The surface that the binder covered on its target, a bacterial protein with a putative pyridoxamine 5'-phosphate oxidase domain, was made of two helical stretches, neighbouring strands and the loops between them. It offered aromatic and aliphatic side chains, scattered charges and exposed backbone.

Target sequence: MAKKLTKDIIDLIHDPATTTVLATLDGNGFPEAVVTDTIRVDEHGNLLYLELLESSGTNRNLVRSIWFNGRVAVAVGGKAGERWQIKGRPVKTHITGDLFLQHYQEVREQRGDVELAAVWVIEPDEVADERFETRKSEEERAHPSFRHLDRLARTA

Starting sequence of the 90-residue binder: GLSRIQVKIAIKRLKRLIAIVSGKDGDDSEDDVDAFYEFDAYRDDFEDLIDDVEDEELREELEELKKEFEELPDEKGDEFREAYERRYRR

Predicted complex (target, then binder):
């Protein structure tokens, strides 16, 4: 099921200070993770990943994911401690056409002698707030008995 | 319209994949399977490109690549499909 990304997450992904990691599965089912600065969100709310290397393991893993309806994950780490995990499915790849040309020109302008190999469209289907304070608060609300004993003792 | 450079880049990519699939390199069979499915993942763009490109010489080159790929799937496609599925079956 597609999941809509909020404006705050979209703005975070487009912030140049944000770190993003794309995680994919290789042919043996082992995870591979790469730090990338080519993730963005399109006008339809899908993630775009710009692959810059034809022979990358990530590109092969994405091809495999399309064929087997596999899932990928994007971890997003913001400068103010924001932490998000976005899971999704690669649904399309482009090596020509208007979307490809747009980003080809962008890559050439920003990076010089770098070729765009493919534009991957990834449909998000799960979004999780992974900031520790958020997760801890949710855990304590859902499972009050998990609170530290010294905190429970003080409130008694 | 697509630029001539964009079309030539696509042709270069597709030719490289077909060379791998047809064994021109003589290399690893796992590369053959991955290259086959990579070419297939680009199929929609490839077919749109044939419909849209105005340069007759480039269109003919694309049509020959499409024919070459389609002639692969009868025998190699089944072998590749089974190999790919064995790797991912659980």
């Amino acid at each position: 099921m597609a999941k809509k990304l909020t404006k705050d997450i979209i703005d975070l992904i487009h912030d140049p200070a944000t770190t993003t990691v794309l995680a994919t599965l290789d042919g043996n089912g082992f995870p591979e993770a790469v730090v990338t600065d080519t993730i963005r969100v399109d006008e339809h709310g899908n993630l775009l990943y710009l692959e810059l290397l034809e022979s990358s393991g990530t590109n092969r893993n994405l091809v495999r994911s399309i064929w087997f309806n596999g899932r990928v994950a994007v971890a997003v780490g913001g400068k103010a401690g924001e932490r998000w995990q976005i899971k999704g499915r690669p649904v399309k790849t482009h090596i020509t056409g208007d979307l490809f040309l747009q980003h080809y020109q962008e890559v050439r302008e920003q990076r010089g002698d770098v070729e765009l190999a493919a534009v991957w469209v990834i449909e998000p289907d799960e979004v999780a707030d992974e900031r520790f304070e958020t997760r801890k608060s949710e855990e304590e609300r859902a499972h009050p008995s998990f609170r530290h004993l010294d905190r429970l003792a003080r409130t008694a | 319209g697509l630029s001539r450079i964009q079309v030539k880049i696509a042709i270069k990519r597709l030719k490289r994949l077909i060379a791998i699939v047809s064994g021109k390199d003589g290399d690893d069979s796992e590369d053959d399977v991955d290259a086959f499915y990579e070419f297939d993942a680009y199929r929609d763009d490839f077919e749109d490109l044939i419909d849209d490109v105005e340069d007759e010489e480039l269109r003919e080159e694309l049509e020959e690549l499409k024919k070459e790929f389609e002639e692969l799937p009868d025998e190699k496609g089944d072998e590749f499909r089974e190999a790919y599925e064995r790797r991912y079956r659980r």

All structures here were computer models, and all effects on binding were predicted from them rather than measured. Each mutant was built on the best design so far and compared with it. Substitutions always refer to the binder.

## Mutant 1

A10V + Y37H + D45E altered the binder's first two helices. Ala10 had no steady partner, Tyr37 lay against target Trp67, and Asp45 hydrogen-bonded to target His94 and the backbone of Ile95 and Thr96. The mutant behaved in the model as a severely compromised binder and was set aside. It had no reliable placement on the target, so even the mild-looking lengthening of aspartate to glutamate could not be judged separately.

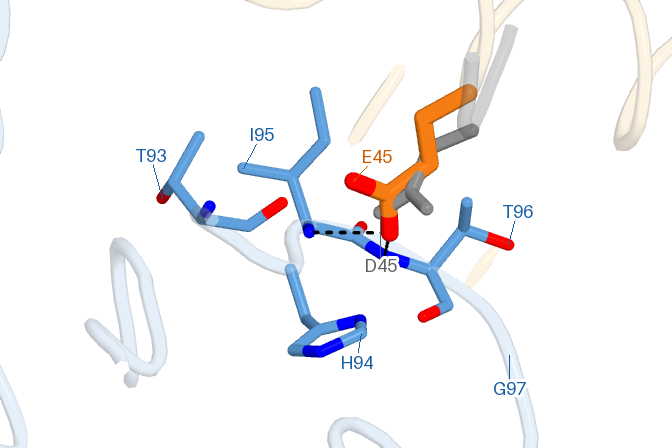
D45E beside target His94, Ile95 and Thr96, with the old side chain gray, the new one orange and target residues blue. In every panel, a dashed line is a polar contact in that particular model; the text goes by what most predictions agree on, which may be fewer bonds.

## Mutant 2

I9V + L49E replaced Ile9, which grazed target Tyr104 and Glu115, and Leu49, which rested on target Thr96. The predicted interface was about as good as that of the starting design, which was retained. Val9 had no lasting contact, Glu49 lay against target Gly97, and binder Tyr42 gained a hydrogen bond to target Asn59. Neither original side chain seemed essential at this stage.

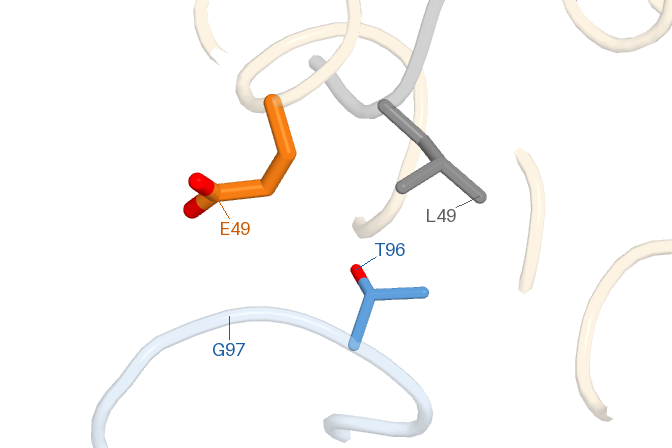
L49E near target Thr96 and Gly97.

## Mutant 3

Y37H + L49F changed two residues of the second helix, which had touched target Trp67 and Thr96 respectively. The predicted hold on the target became far looser, and the pair was dropped. No dependable complex emerged. Y37H had now appeared in two such mutants, suggesting that a small, polar ring suited the tryptophan poorly, although it was never tested alone.

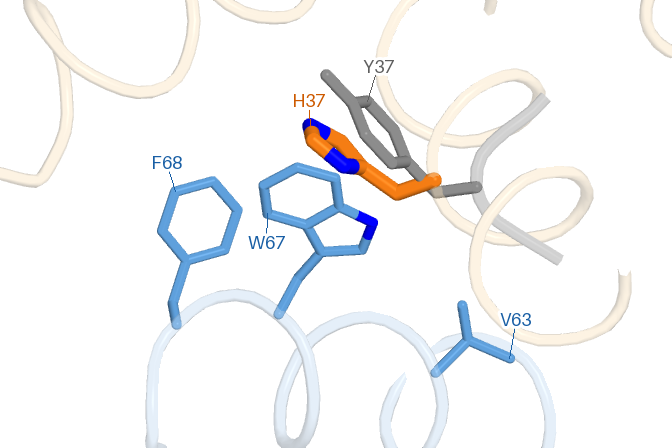
Y37H beside target Val63, Trp67 and Phe68.

## Mutant 4

A10W + E38F + D45L introduced three hydrophobic side chains. Ala10 had been free of steady contacts, Glu38 had leaned on target Val63, and Asp45 had bonded to the target's His94–Thr96 segment. In silico, the combination lowered affinity sharply, and it was discarded. The binding geometry was left uncertain. Leucine could not supply the side-chain hydrogen bonds of Asp45, but either new aromatic ring might also have interfered.

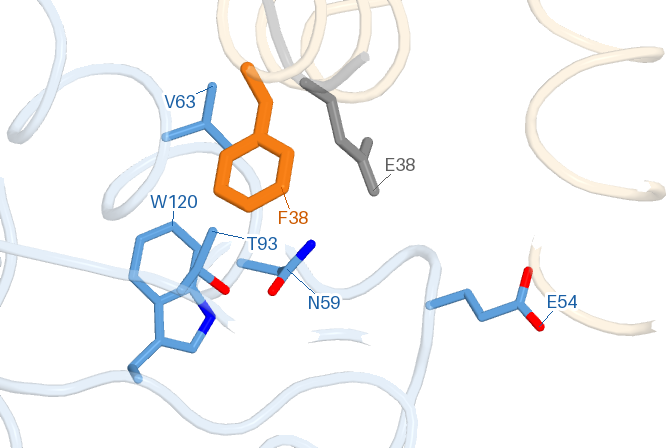
E38F laid onto the earlier design's pose, near target Glu54, Asn59 and Val63.

## Mutant 5

Y42L + D45W replaced Tyr42, which lay across target Thr93 and Ile95, and the hydrogen-bonding Asp45 one turn along the helix. The predicted result was much poorer binding, so the starting design stayed. The model found no convincing arrangement for the pair of proteins. A bulky indole may have been hard to fit where a short side chain had reached the target's backbone.

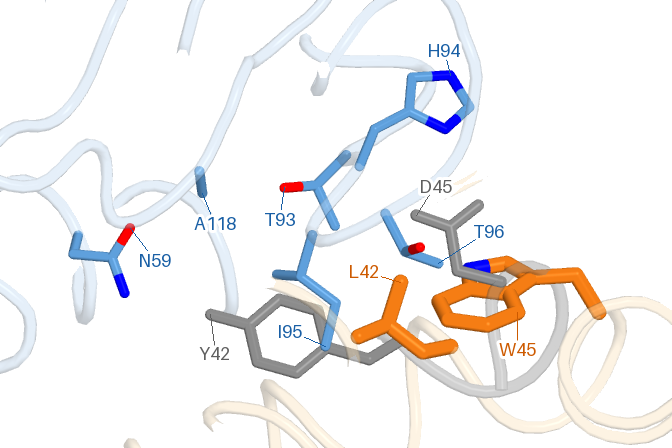
D45W and Y42L laid onto the earlier design's pose, near target Thr93, His94, Ile95 and Thr96.

## Mutant 6

L2Y + R13W + D40V changed Leu2, which skimmed target Thr96 and Gly97, and Asp40, which touched target Trp67. Arg13 had formed a salt bridge with target Glu54 and a hydrogen bond to the backbone of Ala117. The mutant was modelled as a far weaker binder and went no further. It could not be positioned with confidence. Losing the arginine's charge and polar reach was a plausible cause, though not an isolated one.

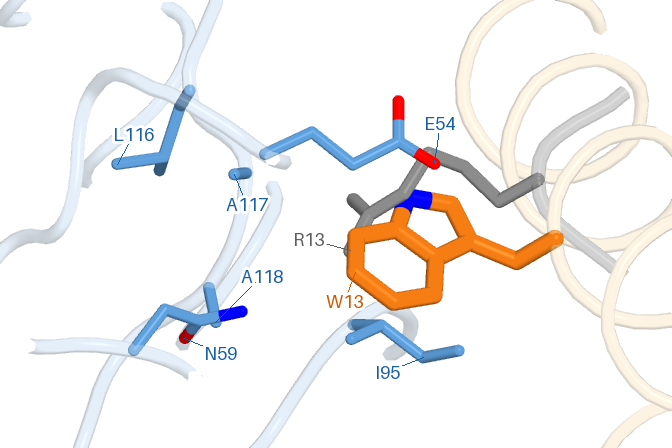
R13W near target Glu54, Ile95 and Ala117.

## Mutant 7

A41L + Y88K enlarged Ala41, which only just reached target Thr93, and replaced Tyr88 of the fourth helix, which contacted target Gly27, Arg64 and Phe68. The computed interface was roughly equal to that of the starting design, and neither substitution was adopted here. Leu41 nestled against target Val63, Ile66, Trp67 and Thr93, whereas Lys88 had no steady partner. The binder also lost contact between Asp45 and target His94, and between Asp44 and target Lys92. Gains and losses may have cancelled.

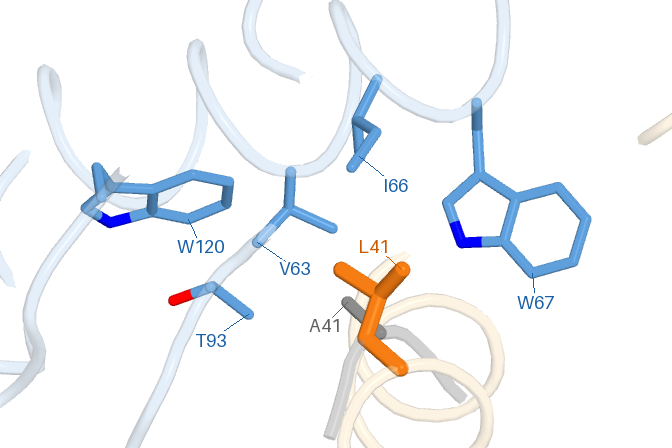
A41L among target Val63, Ile66, Trp67 and Thr93.

## Mutant 8

R13N + Y88L removed the arginine that bound target Glu54 and Ala117, and the tyrosine that lay against target Arg64 and Phe68. The hold on the target was predicted to loosen greatly, and the mutant was rejected. Its placement was unreliable. Because mutant 7 had tolerated the loss of Tyr88, suspicion fell mainly on Asn13, which was uncharged and much shorter than arginine.

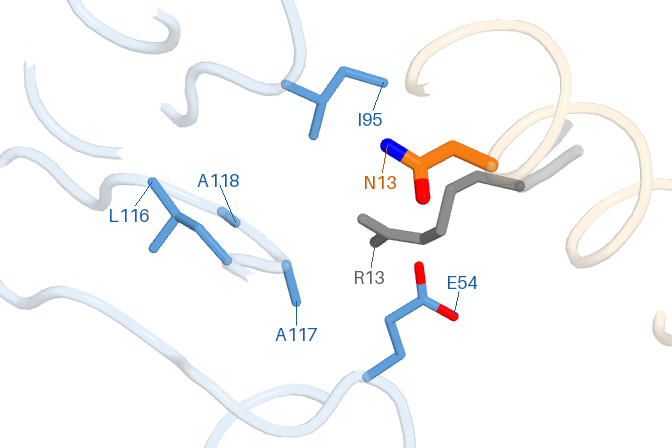
R13N near target Glu54 and Ala117.

## Mutant 9

Q6L + D45K replaced Gln6, in faint contact with target Leu101, and reversed the charge of Asp45 beside target His94, Ile95 and Thr96. The calculation pointed to a steep fall in affinity, and neither substitution was kept. No trustworthy complex was obtained. Lysine could donate hydrogen bonds but not accept them, a possible mismatch with this stretch of backbone; Leu6 might have contributed too.

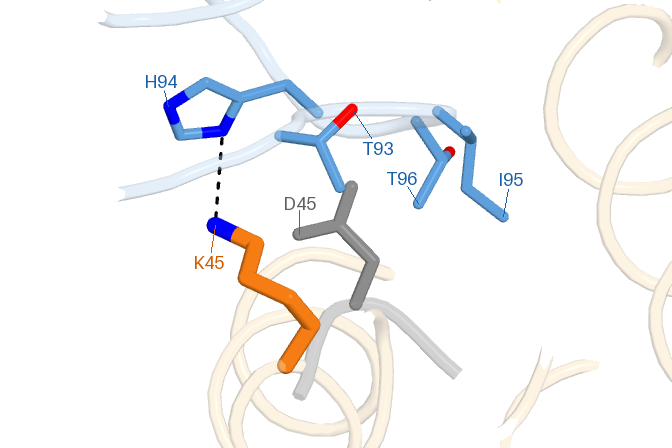
D45K beside target Thr93, His94, Ile95 and Thr96.

## Mutant 10

Q6W + E38Q put a large ring in place of Gln6, near target Leu101, and neutralized Glu38, which touched target Val63. On balance, predicted binding was far poorer, leaving the starting design in place. The model did not settle on a binding mode. Tryptophan might have crowded the interface, but the modest contacts of the original residues did not explain so large a loss.

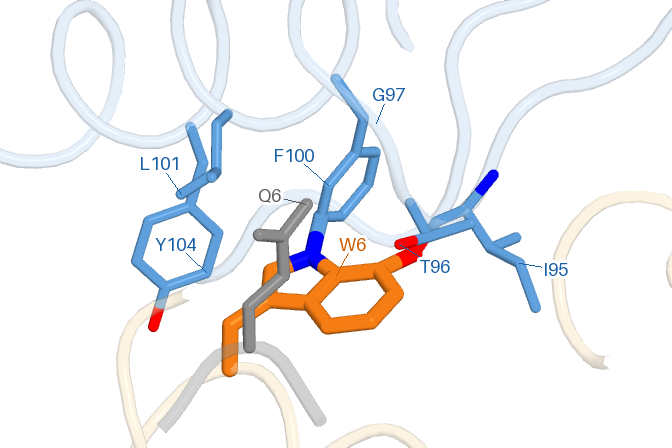
Q6W near target Thr96, Phe100 and Leu101.

## Mutant 11

K8R + Y37L exchanged Lys8, which had no steady target contact, and Tyr37, the neighbour of target Trp67. The mutant behaved computationally as an improved binder and became the best design so far. Arg8 remained unengaged, while Leu37 kept the contact with the tryptophan. Elsewhere, binder Ile5, Ile9 and Phe46 settled against target Tyr104, Phe100 and Ile95 respectively. A compact hydrophobic residue at 37 may have let the helices seat better, although the two substitutions were not separated.

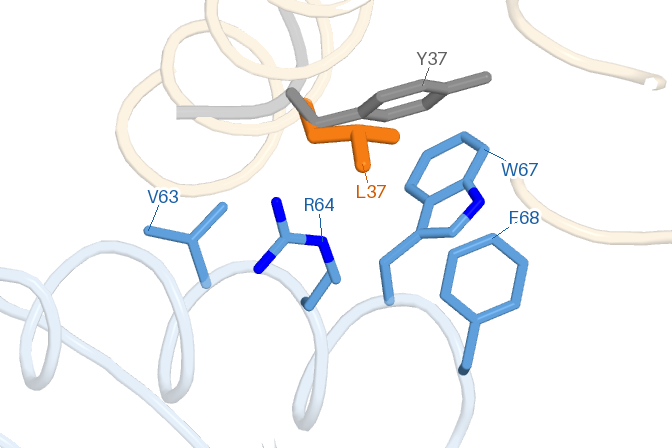
Y37L beside target Val63, Trp67 and Phe68.

## Mutant 12

Y42L + R43K replaced Tyr42, which now hydrogen-bonded to target Asn59 as well as covering Thr93 and Ile95, and Arg43, which had no regular partner. The predicted interface was about level with that of the best design so far, and the pair was not carried forward. Leu42 preserved the packing without the hydrogen bond, and Lys43 stayed free. The tyrosine hydroxyl therefore seemed dispensable, making D45W the likelier source of trouble in mutant 5.

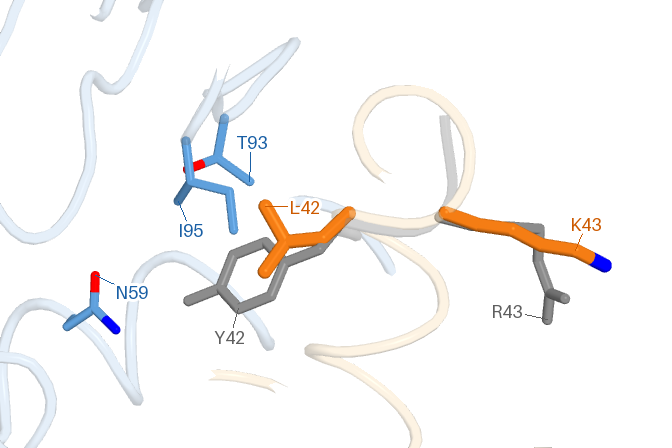
Y42L and R43K, with target Asn59, Thr93 and Ile95.

## Mutant 13

E38Q + Y42I + Y84V changed Glu38, against target Val63; Tyr42, against target Asn59, Thr93 and Ile95; and Tyr84, against target Phe68. The modelled grip on the target was far looser, so mutant 11 remained the reference. No credible pose was found. E38Q recurred from mutant 10, but isoleucine and valine, both branched close to the backbone, might also have fitted their helices or the target poorly.

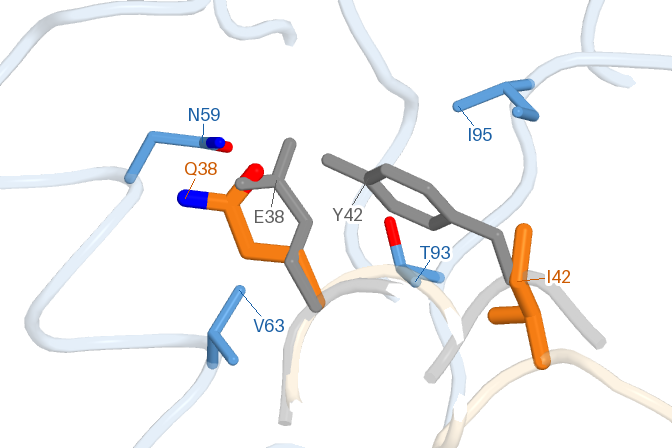
Y42I and E38Q laid onto the earlier design's pose, near target Asn59, Val63, Thr93 and Ile95.

## Mutant 14

A41L + D45Q replaced Ala41, at the edge of target Thr93, and Asp45, bonded to target His94, Ile95 and Thr96. In silico, the pair raised affinity, giving a new best design so far. Leu41 again filled the space by target Val63, Ile66, Trp67 and Thr93. Gln45 hydrogen-bonded to the target backbone at Thr93, Ile95 and Thr96, although binder Asp44 lost its salt bridge to target Lys92.

An amide both donates and accepts hydrogen bonds, which could explain why glutamine suited this backbone when the similarly sized glutamate of mutant 1 may not have. The added packing of Leu41 could have mattered as well.

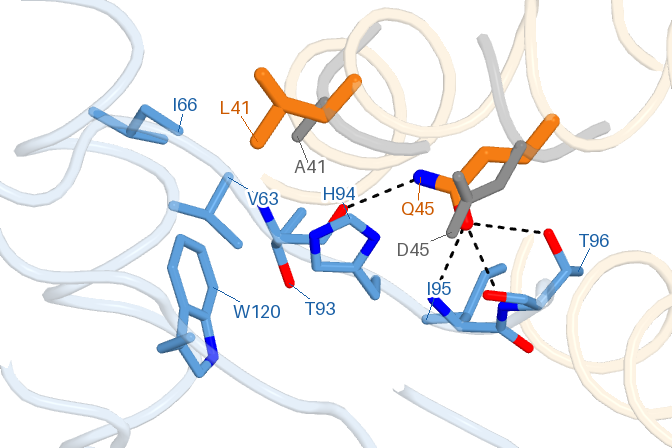
D45Q and A41L, with target Val63, Ile66, Thr93, Ile95 and Thr96.

## Mutant 15

I9L + K12R + R87E altered Ile9, against target Phe100 and Tyr104; Lys12, paired with target Glu115; and Arg87, by now without a steady partner. The net prediction was improved binding, and all three substitutions entered the best design so far. Leu9 kept both aromatic contacts and also reached target Glu115. Arg12 took over the salt bridge to target Glu54 from binder Arg13, while Glu87 remained unengaged. Binder Gln6 gained contact with target Phe100. A closer fit of the first helix probably outweighed the new proximity of two like charges, binder Glu38 and target Glu54.

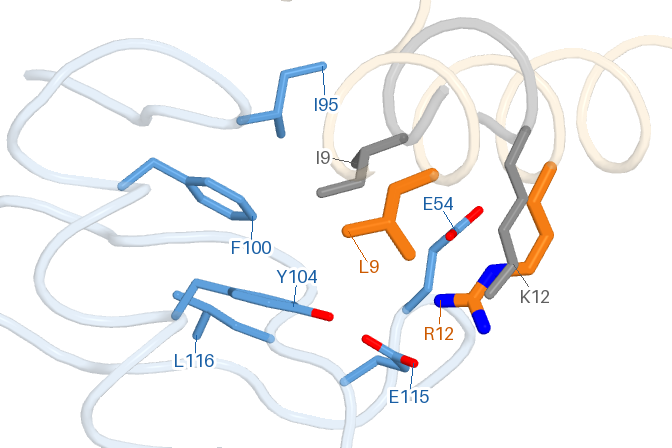
I9L and K12R, with target Glu54, Phe100, Tyr104 and Glu115.

## Mutant 16

Q6M + L9E + R13E changed one face of the first helix. Gln6 had touched target Thr96, Phe100 and Leu101; Leu9, target Phe100, Tyr104 and Glu115; and Arg13, target Glu54, Ile95 and the Ala117 backbone. The mutant was predicted to be a badly compromised binder and was abandoned. Its position on the target was unresolved. Two new carboxylates near target Glu54 and Glu115 would probably have been repelled, and Glu9 also sacrificed a hydrophobic contact surface.

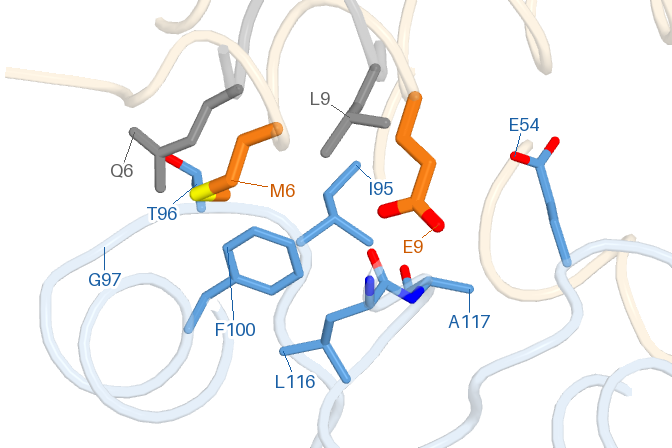
Q6M and L9E laid onto the earlier design's pose, near target Thr96 and Phe100.

## Mutant 17

D28L + Y84F replaced Asp28, a loop residue with no steady target contact, and Tyr84, which lay against target Trp67 and Phe68 and hydrogen-bonded to the Trp67 backbone. The computed interface was worse than that of mutant 15, which was retained. Neither new residue engaged the target, and several contacts elsewhere lapsed, including that of binder Leu9 with target Glu115. The hydroxyl may have held the ring in place, although an effect of the loop substitution could not be excluded.

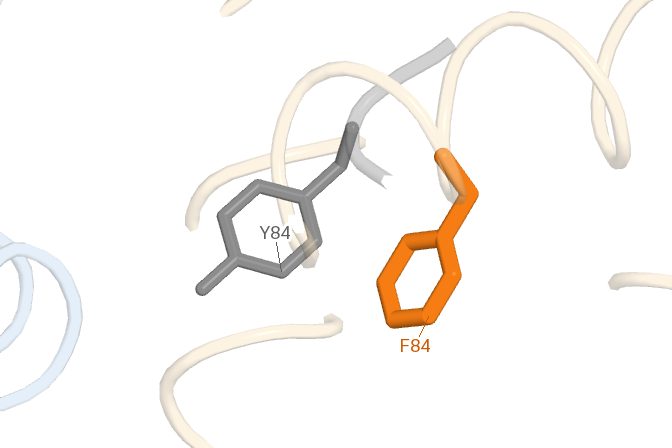
Y84F with the old binder laid onto the new pose, where no target residue was close enough to be drawn.

## Mutant 18

I11K + V33F changed two residues, in the first and second helices, that had no steady contact with the target. The predicted hold was neither clearly tighter nor looser, and the pair was not kept. Lys11 stayed free, while Phe33 reached target Arg64 and Phe68, and binder Arg8 paired with target Glu115. Binder Gln6 and Gln45, however, lost packing against target Phe100 and Thr96 respectively, perhaps offsetting those additions.

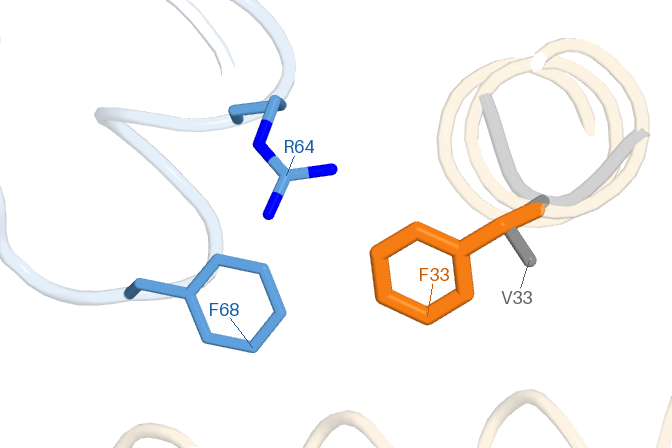
V33F beside target Arg64 and Phe68.

## What the predictions favored

The best design overall was mutant 15, carrying K8R + I9L + K12R + Y37L + A41L + D45Q + R87E. It was predicted to bind far better than the starting design, with a confidently modelled interface.

Final binder sequence: GLSRIQVRLAIRRLKRLIAIVSGKDGDDSEDDVDAFLEFDLYRDQFEDLIDDVEDEELREELEELKKEFEELPDEKGDEFREAYEREYRR

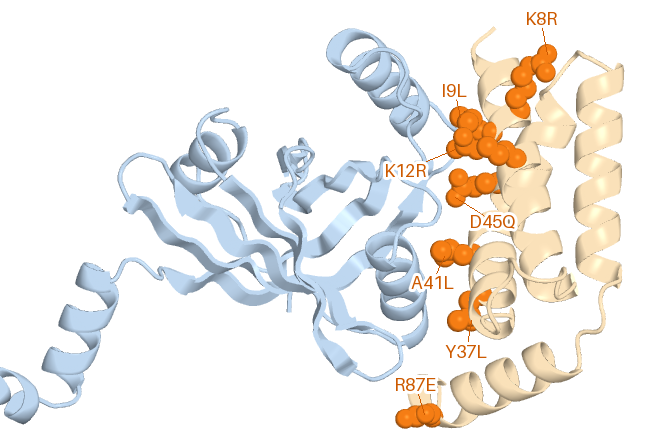
The whole final complex, with the target pale blue, the binder pale orange and the side chains that differ from the start as orange spheres.

Along the binder's second helix, the predictions favored leucines at 37 and 41 against the hydrophobic patch of target Val63, Ile66, Trp67 and Phe68. Position 42 needed to cover target Thr93 and Ile95, for which tyrosine or leucine served. Position 45 called for a side chain able to hydrogen-bond to the backbone of the target's Thr93–Thr96 segment, with glutamine in the best design. Binder Asp34 complemented target Arg60 and Arg64 throughout the final model's end of that helix, though it was never varied.

On the first helix, the favored arrangement placed Gln6 and a hydrophobic residue at 9 against target Phe100 and its neighbours. Arginines at 12, 13 and 16 gathered around target Glu54, with Arg13 also reaching the Ala117 backbone. On the fourth helix, Tyr84 appeared worth keeping for both its ring and its hydroxyl, whereas Tyr88 seemed more expendable.

The predictions argued against replacing Gln6, Arg13 or Glu38, against histidine at 37, against glutamate, lysine, leucine or tryptophan at 45, and against acidic residues at 9 and 13 facing the target's glutamates. Each of these cautions came from mutants with several substitutions, so they marked risks rather than proven individual effects.